# Nanobody replacements against peptide methionine sulfoxide reductase

The target is peptide methionine sulfoxide reductase from Alphaproteobacteria.

Target sequence: MQAFLDRFLALPAGYSEGQYGGRRYGVSVSSSADGRRRKLYAEELGGKDHVSLNLYFLASGKPLLKPCETPQARVIDFVMGFKPAP

Starting nanobody binder, numbered sequentially along its chain: QLQLVESGGGLVQPGGSLRLSCEASGSTSSIVYIAWYRQAPGKQRELVAWITSGGATNYADSVKGRFTISRDNAKNTVYLQMNSLRPEDTAIYYCAALTVSGGLLEMHWGKGTPVTVSS

The predicted pose of the binder on its target:
């Protein structure tokens, strides 16, 4: 958890580009005004792959991944392996 | 229930090598990564390395080039190969796994294996 959250929260808000698995992705990150919701949508540039992720922080402080079209384990793997462009 | 058991710790001279093992058993299908942490006496626990289920790896700067994390899927085991050991690597090394189930993210910890690097 600590490593995943550290990497996810370090991603810049808004649009950025990088690589995952040797392929280029455009990544959009947004947060709610209260900071309790954070979304990621990634799209392979020149390809068909995409990744969507919704993370909520419950009142207890526990992180909860809400279901999206992308399996939960795959979205975590994407965040862990994504290498932002300089 | 997911269980993590570390092994391979011990006493070694500076410049020596050790290979730590973390064997996962029980509900292993929900694991999304396994990480090694270490805690020296009087210090905070720090991240050493991690490996995801997809094979991505990362290392703390203090161990890059000396430590290698790897996985044997047939044995549900993750290894930390530690080379060129230094006295400052002395710590209790913990295996940890992040799981996801029903959207809930949880960390699971082993009991730790002590490593001492000393002449």
């Amino acid at each position: 958890m600590q490593a995943f959250l550290d990497r996810f929260l370090a991603l810049p808000a808004g649009y950025s580009e990088g690589q995952y698995g040797g392929r280029r992705y455009g990544v959009s990150v947004s947060s709610s005004a209260d900071g309790r919701r954070r979304k990621l949508y990634a799209e392979e540039l020149g390809g068909k792959d995409h990744v969507s992720l919704n993370l909520y922080f419950l009142a207890s402080g526990k992180p909860l991944l809400k279901p999206c079209e992308t399996p939960q384990a795959r979205v975590i793997d994407f965040v862990m392996g994504f290498k932002p462009a300089p | 229930q997911l269980q993590l058991v570390e092994s391979g710790g011990g006493l070694v001279q500076p410049g020596g090598s050790l290979r730590l093992s973390c064997e996962a058993s029980g509900s292993t299908s929900s694991i999304v990564y396994i990480a090694w942490y270490r805690q020296a006496p009087g210090k905070q626990r720090e991240l050493v390395a991690w490996i995801t289920s997809g094979g991505a790896t990362n290392y703390a700067d203090s161990v890059k080039g000396r430590f290698t994390i790897s996985r044997d899927n047939a044995k549900n085991t993750v290894y930390l190969q530690m080379n060129s050991l230094r006295p400052e690597d002395t710590a209790i090394y913990y295996c940890a796994a992040l799981t996801v189930s029903g959207g809930l993210l949880e960390m699971h910890w082993g009991k730790g294996t002590p490593v001492t690097v000393s002449s």

Every structure here is a computed model, and the binding outcomes drawn from those models are predictions, not measurements.

## Tyr33→Trp + Gly103→Ala

What happens when the first trial enlarges binder residues in CDR1 and CDR3?

The pair is predicted to weaken binding greatly. In the starting design, Tyr33 hydrogen-bonds to the backbone of target Ala3 and rests against target Met80, while Gly103 pairs backbone to backbone with target Leu65. Extra bulk may disturb either site, but the variant cannot be placed reliably.

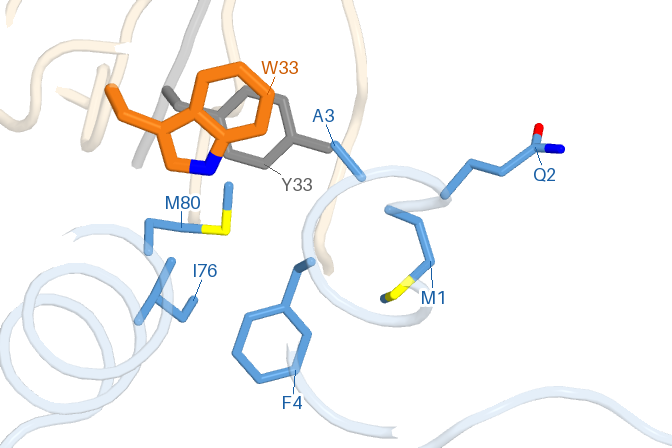
Tyr33→Trp near target Ala3, Phe4 and Met80, with the old side chain gray, the new one orange and target residues blue. These views use one predicted model apiece and draw its polar contacts as dashes; only those that persist from model to model count as bonds in the text.

## Gly102→Arg + Gly103→Ala

Can two neighboring CDR3 glycines take side chains?

Predicted binding falls far below that of the starting design. Binder Gly102 only grazes target Leu64 and Gln72, so its replacement has little contact to lose. The glycines may help the loop bend toward target Leu65, though no dependable model confirms this.

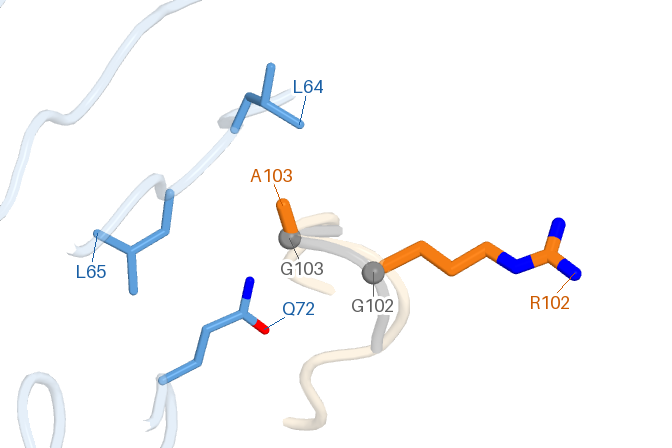
Gly102→Arg + Gly103→Ala beside target Leu64, Leu65 and Gln72.

## Tyr33→Thr + Leu105→Phe

What if CDR1 loses a ring and CDR3 gains one?

This is predicted to weaken binding sharply. Threonine lacks the reach of binder Tyr33, and phenylalanine may fit poorly where Leu105 meets target Phe4 and Pro63. Their new contacts are uncertain.

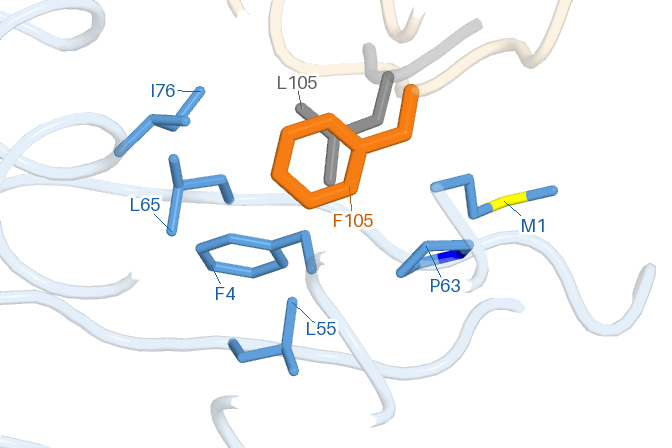
Leu105→Phe among target Phe4, Leu55, Pro63 and Leu65.

## Ala56→Val + Asn58→Asp

How does CDR2 fare with a branched side chain and an acid?

The pair is predicted to strengthen binding greatly and is carried forward as the running best. Binder Ala56 only brushes target Gly81, whereas Val56 lies against target Tyr20 and Asp77, plausibly burying more surface. Position 58 trades a faint contact with target Arg7 for one with Lys83, whose positive charge may suit aspartate.

A few contacts disappear, including the hydrogen bond from binder Gly54 to target Asp77. Neither replacement is tested alone, so the gain belongs to the pair.

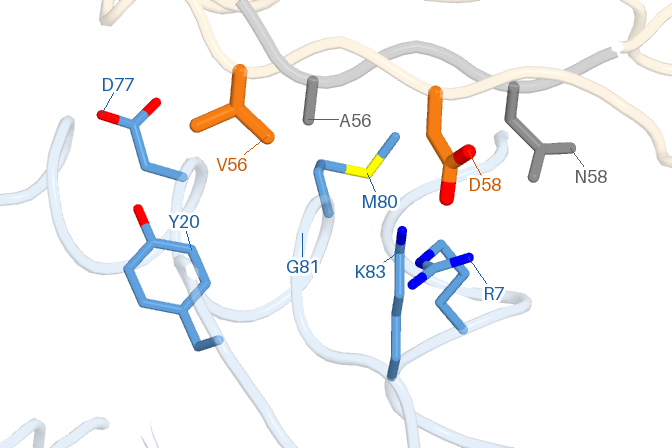
Ala56→Val + Asn58→Asp with target Arg7, Tyr20, Asp77 and Lys83.

## Tyr33→Ser + Leu98→Tyr

What follows from shrinking binder position 33 while enlarging 98?

Binding is expected to be much weaker than in the running best. There, Tyr33 hydrogen-bonds to the backbone of target Ala3 and Phe4, and Leu98 touches target Gln2. Serine is probably too short to keep those bonds, although the variant's placement is unresolved.

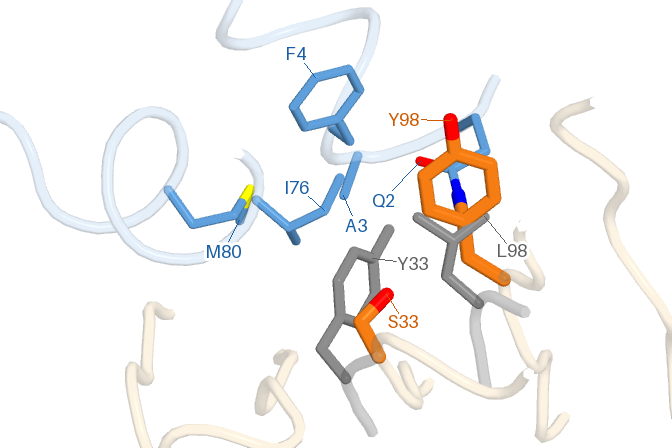
Tyr33→Ser + Leu98→Tyr near target Gln2, Ala3, Phe4 and Met80.

## Asp58→Asn + Leu98→Asn

How do two asparagines compare with the running best?

They are predicted to weaken binding markedly, and no reliable complex emerges. One removes the binder's charge near target Lys83, while the other puts a polar amide where leucine meets target Gln2. Either loss could matter.

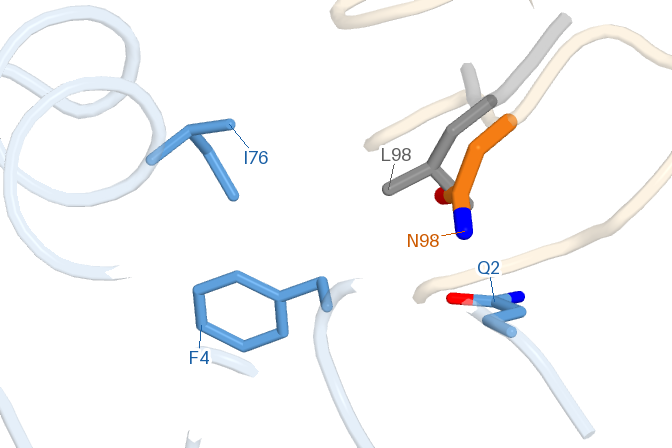
Leu98→Asn beside target Gln2, Phe4 and Ile76.

## Trp50→Leu + Thr52→Met

What if two hydrogen-bonding CDR2 residues give way to nonpolar ones?

Predicted binding is about unchanged, and the running best stays. Binder Trp50's hydrogen bond to the target Met80 backbone and its contact with target Arg7 vanish, as does Thr52's bond to target Asp77. Both new side chains still touch Met80, however, and binder Asp58 gains a salt bridge to Arg7, which may offset the losses.

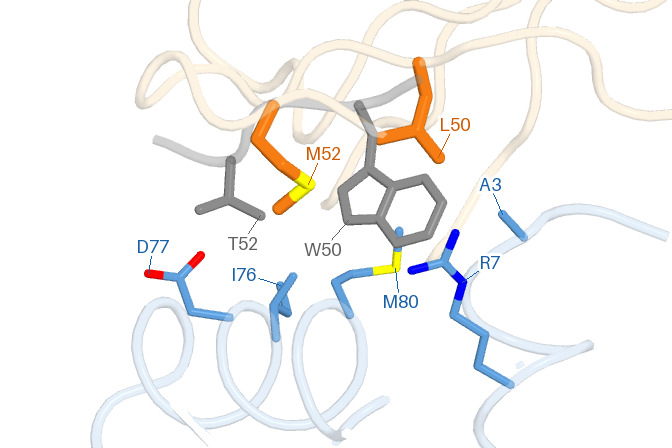
Trp50→Leu + Thr52→Met around target Arg7, Asp77 and Met80.

## Thr52→Ser + Leu104→Ile + Leu105→His

What comes of combining two conservative replacements with a histidine?

The trio is predicted to weaken binding severely, leaving its position on the target uncertain. In the running best, Leu104 contacts target Leu64, and Leu105 nestles among target Phe4, Pro63 and Leu65. Polar histidine may suit that greasy patch poorly, while serine also removes a methyl group near target Met80.

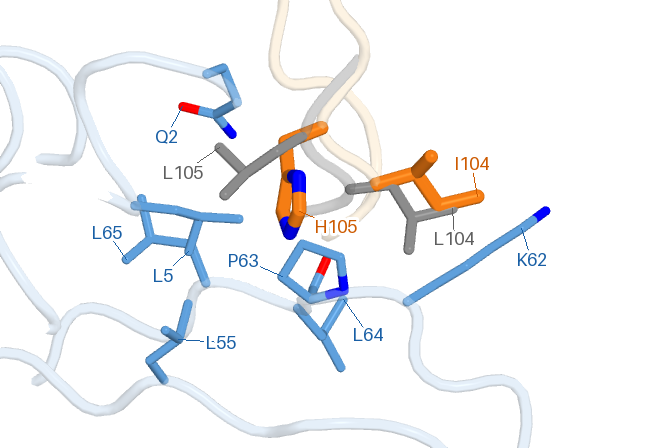
Leu104→Ile + Leu105→His, overlaid on the earlier design's pose, near target Pro63, Leu64 and Leu65.

## Val100→Pro + Gly103→Ile

How does CDR3 respond to residues that restrict its backbone?

Modelled binding weakens greatly. Binder Val100 normally leans on target Gln72, and Gly103 bonds to target Leu65. The replacements might reshape the loop that presents both contacts, but there is no trustworthy structure to check.

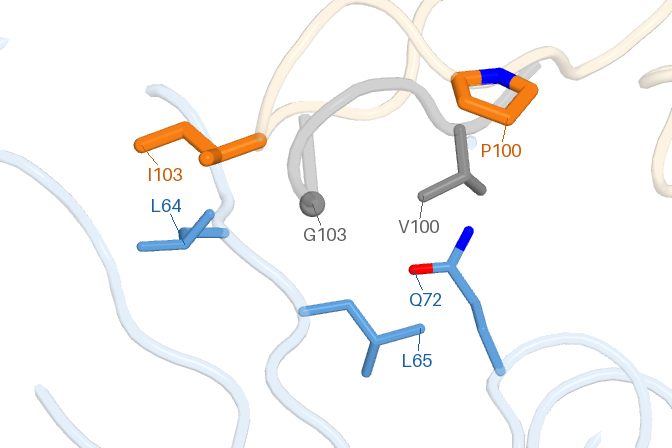
Val100→Pro + Gly103→Ile beside target Leu64, Leu65 and Gln72.

## Thr52→Arg + Gly54→His

What do arginine and histidine do near the target's acidic Asp77?

They are predicted to weaken binding greatly, even though binder Arg52 forms a salt bridge with Asp77. His54, like the glycine before it, hardly reaches that residue. Position 52 loses its contact with target Met80, and binder Tyr33, Trp50 and Val56 each lose an interaction. The new charge pair apparently cannot repay the surrounding disruption.

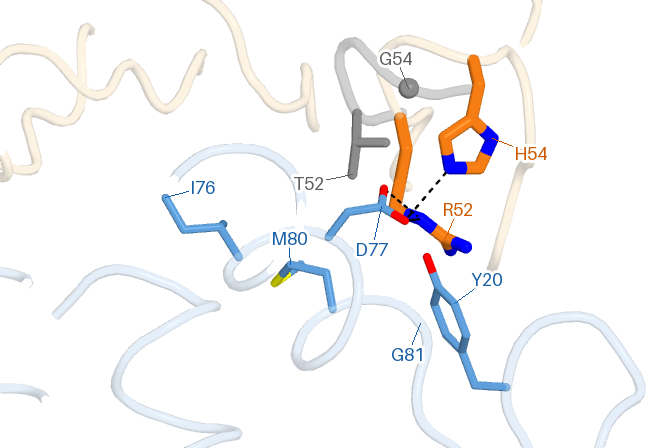
Thr52→Arg + Gly54→His near target Tyr20, Asp77 and Met80.

## Trp50→Gln + Gly103→Ile

What if binder position 50 turns polar and 103 becomes branched?

A large loss of binding is predicted, with no clear docking arrangement. Glutamine may cover target Met80 less well than tryptophan or leucine, and isoleucine may hinder backbone pairing with target Leu65.

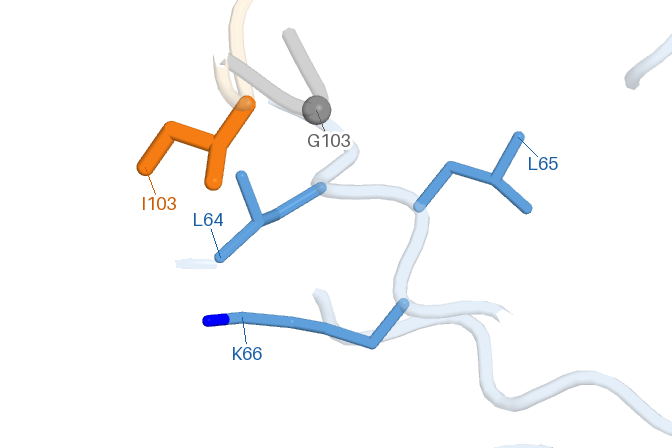
Gly103→Ile, superimposed on the earlier design's pose, beside target Leu64, Leu65 and Lys66.

## Tyr33→Val + Thr52→Arg + Gly103→Tyr

What results from one replacement in each binding loop?

This trial is predicted to weaken binding, and the binder shifts. Val33 keeps contact with target Met80 but lacks tyrosine's hydrogen bonds, while Arg52 forms a salt bridge with target Asp77. Tyr103 touches target Leu64 and Lys66 and retains the backbone bond to Leu65, so that bond does not strictly require glycine. Contacts lost at binder Val56, Leu98 and Leu105 may add to the cost.

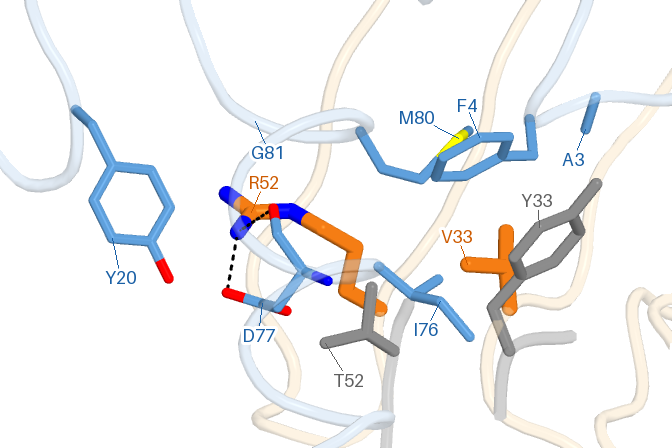
Tyr33→Val + Thr52→Arg with target Ala3, Phe4, Asp77 and Met80.

## Val32→Arg + Tyr33→Asn

How does a more polar CDR1 perform?

Its computed binding is far weaker than that of the running best. Binder Val32 and Tyr33 cover target Ile76 and Met80, nonpolar side chains that a charge and a short amide probably match poorly. The new contacts cannot be assigned.

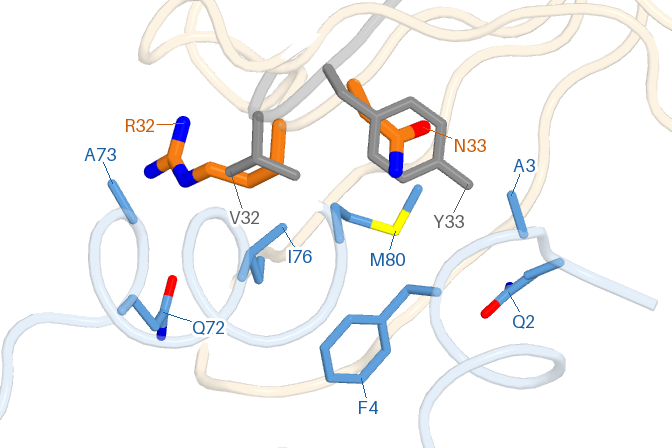
Val32→Arg + Tyr33→Asn near target Phe4, Ala73, Ile76 and Met80.

## Trp50→Phe + Leu98→Gln + Leu105→Ser

What happens with a smaller CDR2 ring and two polar CDR3 residues?

Together they are predicted to weaken binding substantially. The binder gives up nonpolar surface facing target Met80, Gln2 and the Phe4 patch all at once. That is a plausible cause, but the model is too uncertain to show it.

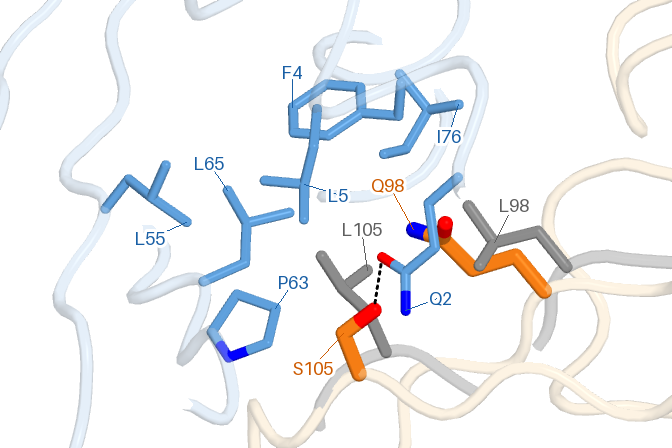
Leu98→Gln + Leu105→Ser among target Gln2, Phe4, Pro63 and Leu65.

## Tyr33→Asn + Asp58→Asn + Leu98→Tyr

Where do two amides and a new tyrosine leave the binder?

Predicted binding drops steeply, and the complex is poorly defined. The trial removes the tyrosine that reaches the backbone of target Ala3 and Phe4, along with the acid near target Lys83. A ring at binder position 98 does not appear to compensate.

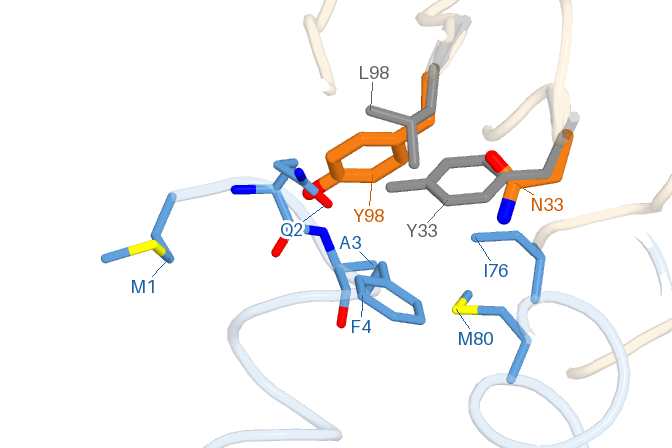
Tyr33→Asn + Leu98→Tyr, placed on the earlier design's pose, near target Gln2, Ala3 and Phe4.

## Val32→Tyr + Leu104→Glu + Met107→Thr

What does a new CDR1 ring do alongside an acid and a hydroxyl in CDR3?

The combination is predicted to strengthen binding and becomes the running best. Binder Val32 touches only target Ile76, whereas Tyr32 also covers target Ala73 and Gln72 and hydrogen-bonds to the latter. Glu104 exchanges leucine's contact with target Leu64 for a salt bridge to Lys62. Thr107 trades methionine's contact with target Gln2 for a hydrogen bond to the Met1 backbone.

Binder Tyr33 also gains contact with target Phe4 and Ile76, while binder Leu98 leaves Gln2. Each new residue finds a suitable partner, but their contributions cannot be separated.

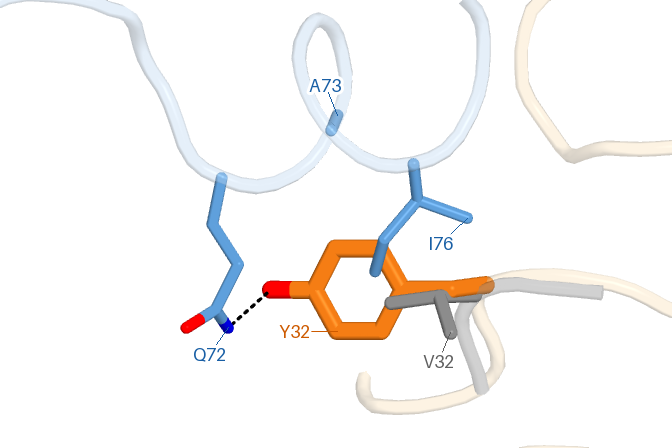
Val32→Tyr against target Gln72, Ala73 and Ile76.

## Tyr32→Leu + Gly54→Asn

What if leucine replaces that ring and CDR2 gains an amide?

This is predicted to weaken binding greatly. Binder Leu32 still touches target Ala73 and Ile76 but loses Gln72. Asn54 gains a hydrogen bond to target Asp77, while binder Trp50 loses its bond to target Met80. The contacts do not fully explain so large a drop, though losing glycine's flexibility may contribute.

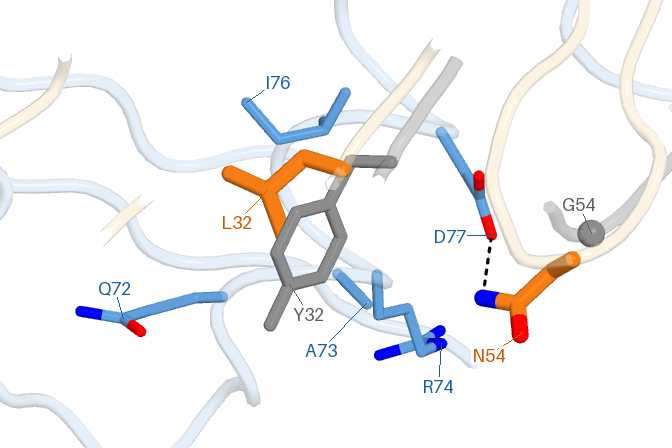
Tyr32→Leu + Gly54→Asn beside target Gln72, Ala73, Ile76 and Asp77.

## Val32→Tyr + Ala56→Val + Asn58→Asp + Leu104→Glu + Met107→Thr

Which design is best overall?

The one carrying these five replacements, which together are predicted to strengthen binding greatly over the start, with a confidently modelled interface.

Final sequence: QLQLVESGGGLVQPGGSLRLSCEASGSTSSIYYIAWYRQAPGKQRELVAWITSGGVTDYADSVKGRFTISRDNAKNTVYLQMNSLRPEDTAIYYCAALTVSGGELETHWGKGTPVTVSS

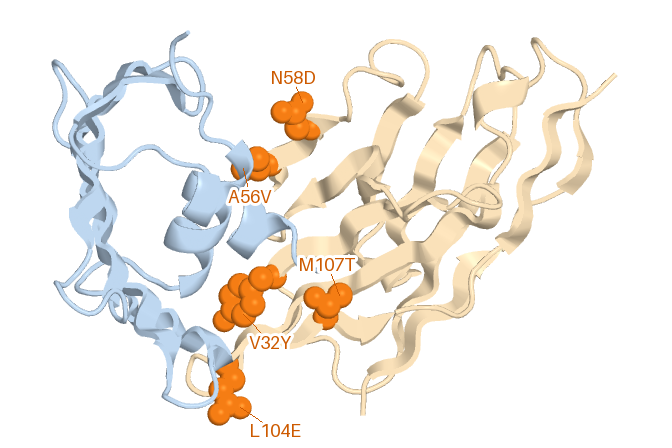
The whole final complex, with the target pale blue, the binder pale orange and side chains that differ from the start as orange spheres.

What does this target want from a binder?

The predictions favor aromatic and nonpolar cover for the target helix from Gln72 to Met80. Binder Tyr32 and Tyr33 supply both rings and hydrogen bonds, and Val56 extends the cover to target Tyr20. Binder positions 50 and 52 do best touching target Met80, as either tryptophan with threonine or leucine with methionine.

In CDR3, the models favor Val100 against target Gln72, Gly103 paired with target Leu65, Leu105 in the target's Phe4 patch, and Thr107 bonded to target Met1. Acids at binder positions 58 and 104 form salt bridges with target Lys83 and Lys62 in the final model.

The predictions disfavor combinations that replace binder Tyr33, Leu98 or Leu105, add side chains at Gly54 or Gly103, or put arginine at 52. Because every trial changes several residues, these cautions apply to the combinations tried and only tentatively to single positions.